Researcher: The target is a poly(rC) binding protein-like protein from Bilateria, possibly a single domain of it: MPVTLKLIVPASQCGSLIGKGGSKIKEIREITGASIQVASEMLPNSTERAVTLSGSADSITKSIYQICCVMLERRKIN

The starting binder is a nanobody, numbered sequentially along its chain rather than by an antibody scheme: QVQLVETGGGLVQAGGSLRLSCAASGNISGIILMGWFRQAPGKQRELVAAIMSSGTRIYADSVKGRFTISRDNTKGSVYLQMNSLKPEDTAVYYCAALRKLNPFSGEWYWGRGTQVTVSS

This is the structural model for those sequences.
């Protein structure tokens, strides 16, 4: 059974996660084997967006690593 | 290696609060994320909350607004304040740390876990 995990992350980090033309999120899906969906809108009365991960527990764990690296890289570049 | 020790679990009535603590020891260089996962009987382990080395906080949707993760930067300790607890929060809570190994992979470290039981 695939596992689904919905995470709440700062909207300011979602652009880096998606990447230009969706290139980063496509890469993460390929590396991890996970389904990853970033909500197009912020949560009501919030500056955060939902990121939904689906797949095996292993795929989700790998996705968390990749997401983490992307978010840290953006901060370093800034 | 990294050793993680959780404290603060216990039995609490619904609507109550608990505060979990995680002490990290050993070689903590290169840790990019620390946080909490939980596992209830018959379910897979799921992320509850995490804090990145940058200070960015991430929460599962099911706990957002009720749980708060925090970090003591000087000690490398991580805390989970759990408010408005519900019976569905009943689980073993594991402290976790993630070390970066290379651009494509990391290494996870896990504590032994602490039981949280929320009675109605």

Where does it sit?

Modeller: It covers a helix and a neighbouring strand. The nanobody's CDR1, CDR3 and part of CDR2 meet a largely nonpolar helical face that includes target I64, Y65, C68, M71 and L72. Other CDR2 and framework residues run along target K6 to P10, pairing backbone to backbone, and binder K64 forms a salt bridge with target E48. All the structures and changes in binding here come from computation, not measurement.

Researcher: The first trial is L33M, in CDR1. What happens?

Modeller: It is predicted to bind more tightly, and becomes the incumbent. Leucine and methionine both rest against target C68, but the unbranched methionine may adapt better to that surface. Nearby, binder L98 gains contact with C68 and P103 gains a backbone hydrogen bond to target Q66. Binder I32 and K100 lose their packing on target Y65, and M52 loses target L72, so the gain seems to come from a resettled interface.

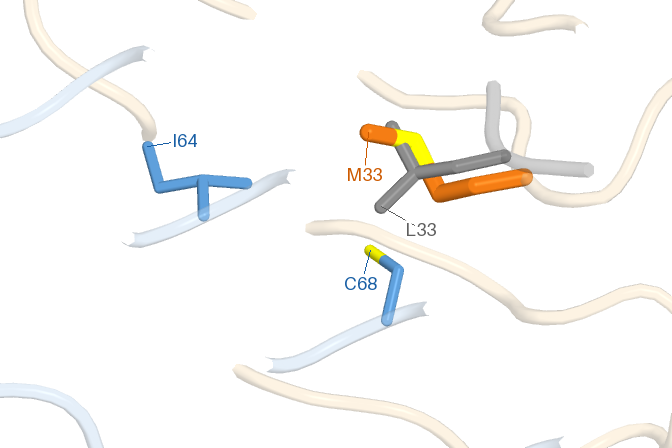
L33M beside target I64 and C68, with the old side chain in gray, the new one in orange and target residues in blue. Throughout, dashed lines are the polar contacts of just the one model drawn; only those that persist from model to model count as bonds in the text.

Researcher: What about K100L, in CDR3?

Modeller: The modelled interaction gets much weaker, and the incumbent stays. Binder K100 lies against target C69, whereas the leucine variant cannot be placed on the target with confidence. Lysine's reach or its charged tip may matter, but there are no reliable new contacts to compare.

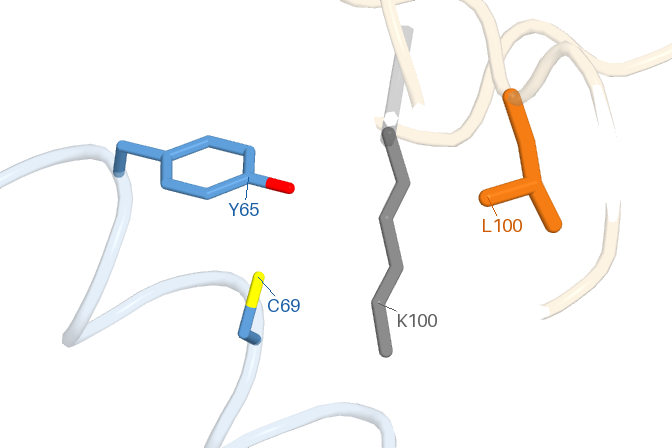
K100L near target Y65 and C69, with the variant laid onto the earlier design's pose.

Researcher: And F104L, further along that loop?

Modeller: Predicted binding is essentially unchanged, so it is not adopted. Either side chain touches target I31, which suggests that this contact does not need an aromatic ring.

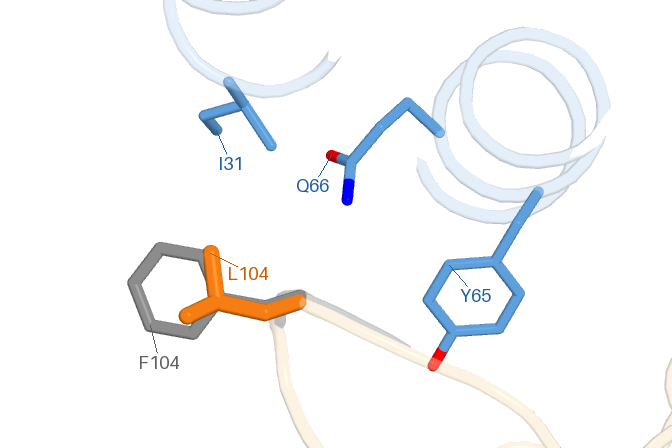
F104L with target I31, Y65 and Q66.

Researcher: How does M52I do, in CDR2?

Modeller: It outperforms the incumbent in silico and joins L33M. Methionine contacts target C68 and M71, and isoleucine keeps both while adding L72. Binder I32 regains target Y65, and binder S54 now meets L72 and hydrogen bonds to the backbone of M71. A compact, branched side chain may let this loop sit closer to the helix.

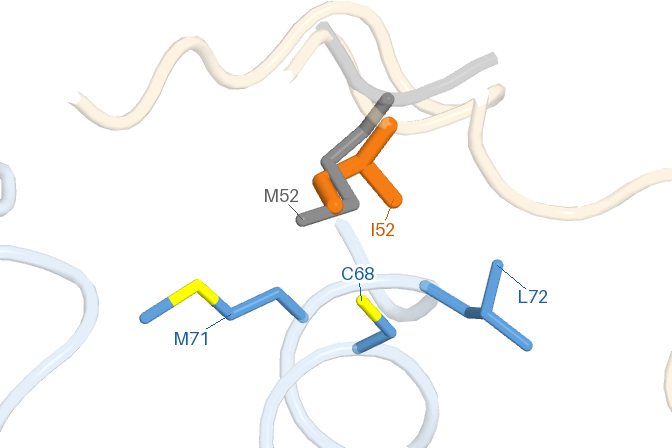
M52I with target C68, M71 and L72.

Researcher: What does I58P do, also in CDR2?

Modeller: It is predicted to weaken binding sharply and is discarded. Binder I58 bridges strand and helix, touching target L7, V9 and M71, while the proline variant has no dependable bound arrangement. Proline offers less reach and lacks a backbone NH, so it could both empty that space and distort the strand next to binder Y59.

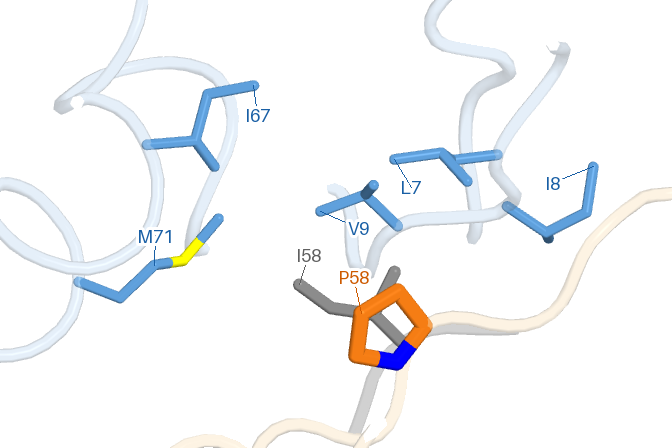
I58P with target L7, I8, V9, I67 and M71.

Researcher: Take Y59L/W108E, in CDR2 and CDR3.

Modeller: The pair is predicted to bind far worse, and neither replacement is kept. Position 59 retains its backbone hydrogen bond with target I8. Binder W108 covers target T61 and I64, but glutamate only grazes T61. Binder S54 also loses its contacts with target M71, L72 and R74, although F104 gains a backbone hydrogen bond to Q66. Trading a broad ring for a charge on a nonpolar patch is a plausible cause, but the trial does not separate the replacements.

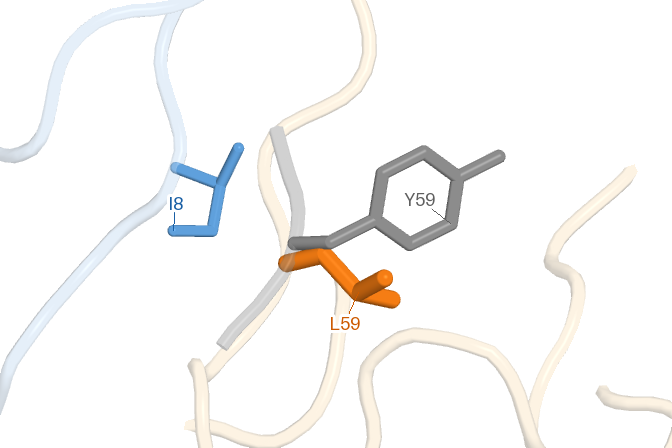
Y59L beside target I8.

Researcher: And Y59M/L98Y, again in CDR2 and CDR3?

Modeller: This variant underperforms badly in silico, leaving the incumbent in place. Binder Y59 pairs with the backbone of target I8, and L98 nestles against target Y65 and C68. With both replaced, the docking becomes uncertain. Tyrosine may crowd the helix at 98, or the ring at 59 may support the nanobody's own structure. Both failed pairs remove Y59, so its side chain cannot be assumed dispensable.

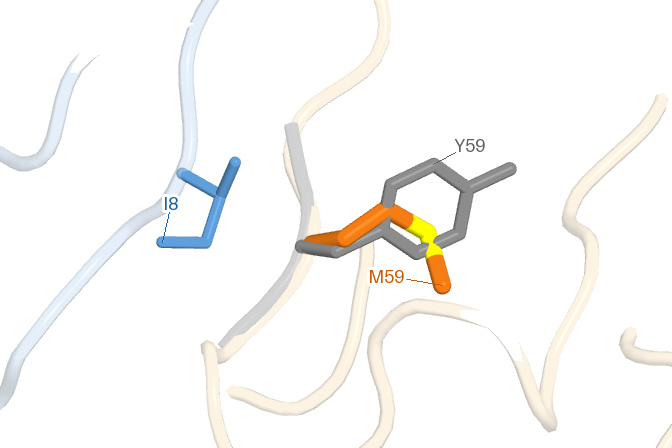
Y59M near target I8, with the variant superimposed on the earlier design's pose.

Researcher: What comes of S53R/F104L, in CDR2 and CDR3?

Modeller: The modelled interaction gets stronger, and both replacements enter the incumbent. Serine at 53 scarcely reaches target L72, whereas arginine lies against it, presumably through its long aliphatic stem. Position 104 keeps target I31, and binder S54 loses a backbone hydrogen bond to target R74. F104L alone made little difference earlier, which points toward S53R, though that was before M52I and the arginine is not tested alone.

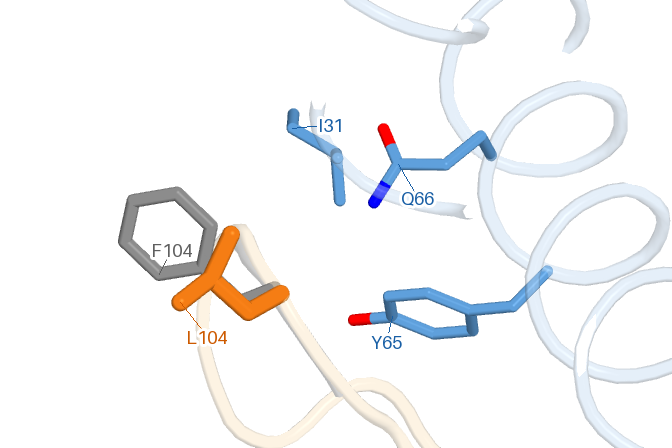
F104L, one replacement of the pair, with target I31, Y65 and Q66.

Researcher: What if position 52 goes back, with I52M?

Modeller: That is predicted to bind more weakly, so isoleucine stays. Methionine holds target C68 and M71 but gives up L72, and binder I58 loses target L7. This mirrors the earlier trial and supports a preference for isoleucine's shape here.

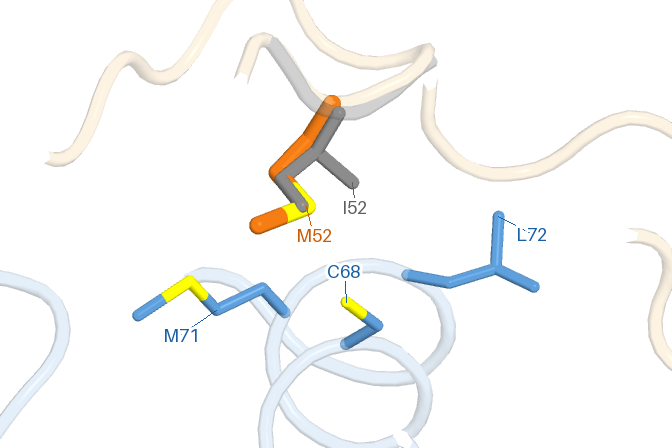
I52M with target C68, M71 and L72.

Researcher: How about L101M, in CDR3?

Modeller: It performs about the same in silico and is set aside. Leucine has only marginal contact with target Y65, and the methionine variant makes a backbone hydrogen bond to it. That bond does not directly involve the new side chain and brings no evident benefit.

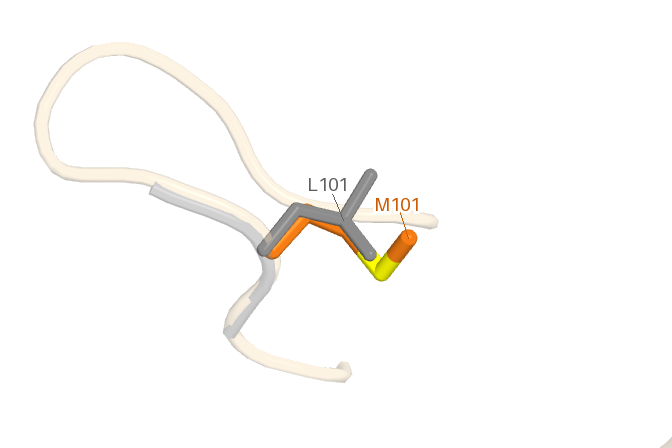
L101M, with no target residue close enough to be drawn.

Researcher: And G106P, in the same loop?

Modeller: The modelled interaction holds steady, as does the incumbent. Glycine hardly meets target Y65, while proline rests against it. The loop apparently accommodates a rigid residue here, but the added contact yields no clear gain.

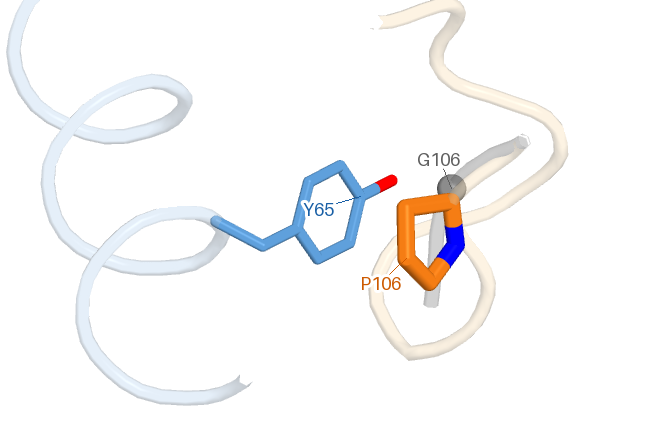
G106P beside target Y65.

Researcher: What does S54T do, in CDR2?

Modeller: It leaves predicted binding about level and is not carried forward. Serine now just brushes target M71, whereas threonine, with its extra methyl group, contacts L72 and R74. Binder Q44 picks up target V3, but binder T56 loses a hydrogen bond to target Q13. These gains and losses may cancel.

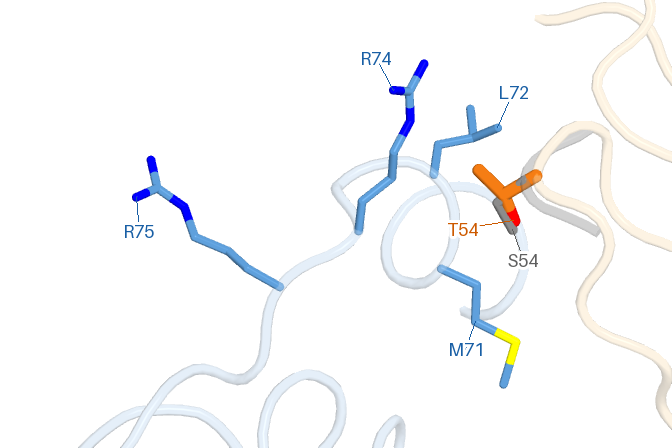
S54T with target M71, L72, R74 and R75.

Researcher: What about K100W, in CDR3?

Modeller: It is predicted to bind much more weakly, so lysine remains. Tryptophan trades target C69 for packing on Y65 and R74 and a hydrogen bond to Y65. Elsewhere, binder T56 loses its bond to target Q13, I58 loses target V9, and L98 loses target C68. The bulky ring may shift the nanobody away from those partners. Since leucine also fares poorly, this position seems to favor lysine's slender chain, its charge, or both.

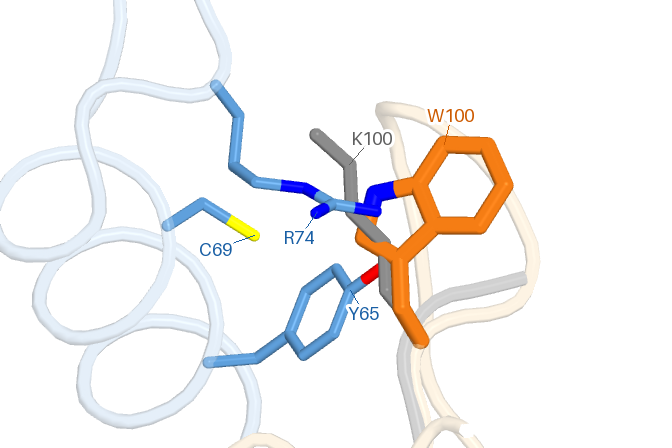
K100W with target Y65, C69 and R74.

Researcher: And I32L/I52M, in CDR1 and CDR2?

Modeller: Together they are predicted to weaken binding greatly, and both are dropped. Binder I32 spans target Y65 and L72, but leucine keeps only L72. Methionine at 52 again loses L72, and binder I58 again loses target L7. The fall is larger than with I52M alone, suggesting that moving the branch point at 32 adds a cost, at least in this combination.

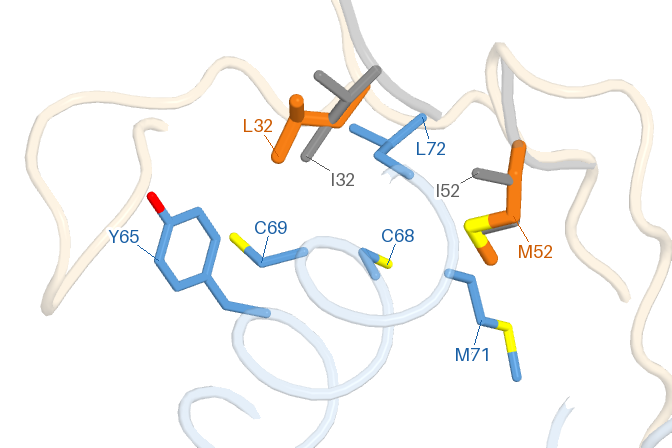
I32L/I52M with target Y65, C68, C69, M71 and L72.

Researcher: How does S105T fare, in CDR3?

Modeller: Neither better nor worse in silico, so serine is retained. Both residues make a backbone hydrogen bond to target Y65, which an added methyl group apparently leaves undisturbed.

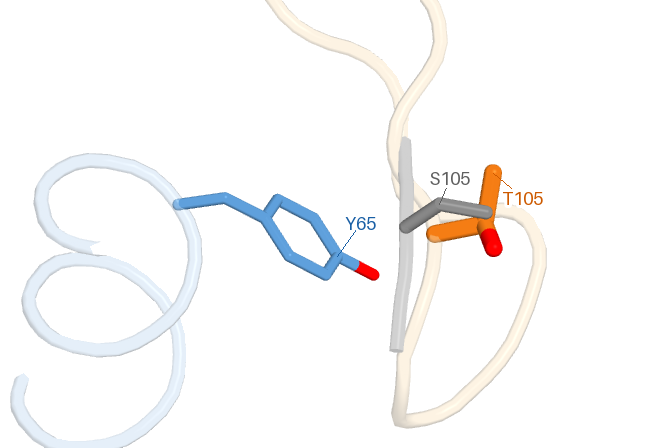
S105T beside target Y65.

Researcher: What about I58M, in CDR2?

Modeller: It is predicted to bind about equally well, and the incumbent stands. Methionine keeps target V9 and M71 and exchanges L7 for I67, while binder L47 gains target L5. Unlike proline, it can apparently fill the space between strand and helix without upsetting the backbone.

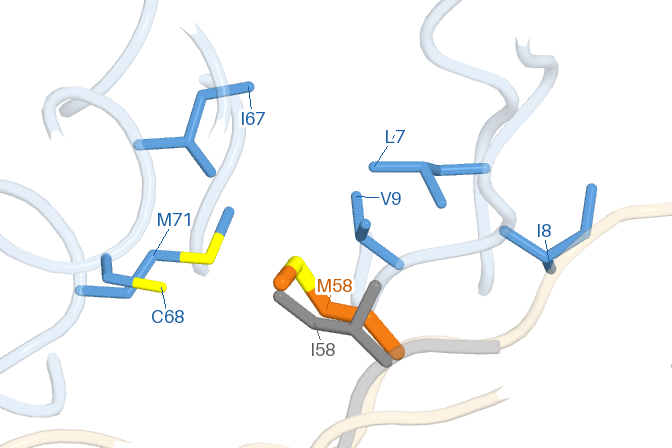
I58M with target L7, I8, V9, I67, C68 and M71.

Researcher: Which design is best overall?

Modeller: The one carrying L33M/M52I/S53R/F104L. It is predicted to bind far better than the start, with a confidently modelled interface. Its sequence is: QVQLVETGGGLVQAGGSLRLSCAASGNISGIIMMGWFRQAPGKQRELVAAIIRSGTRIYADSVKGRFTISRDNTKGSVYLQMNSLKPEDTAVYYCAALRKLNPLSGEWYWGRGTQVTVSS

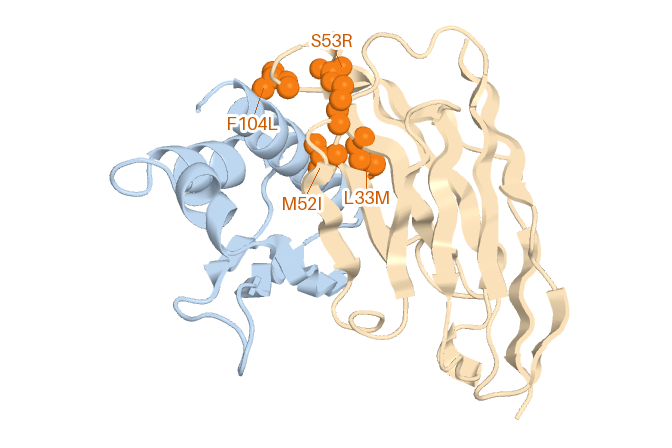
The whole final complex, with the target in pale blue, the binder in pale orange and side chains that differ from the start as orange spheres.

Researcher: So what does this target want from a binder?

Modeller: The predictions favor well-fitted nonpolar side chains along the helix. That means methionine at binder 33 against target C68, isoleucine at 52 across C68, M71 and L72, and probably isoleucine at 32 over Y65 and L72. Arginine at 53 appears to extend the cover of L72. Binder F37, L47, L98 and W108 complete the face around target T61 to C68, although their individual contributions are untested, and position 100 does best as lysine.

Along the strand, the favored design pairs the backbones of binder Y59 and D61 with target I8 and K6, and keeps the salt bridge from binder K64 to target E48. Position 58 suits isoleucine or methionine. Binder 54, 101, 104, 105 and 106 tolerate the substitutions tried.

The predictions argue against proline at 58, leucine or tryptophan at 100, and methionine at 52. Y59L/W108E, Y59M/L98Y and I32L/I52M are also best avoided as combinations. A new contact is not enough by itself, especially when established ones are lost in exchange.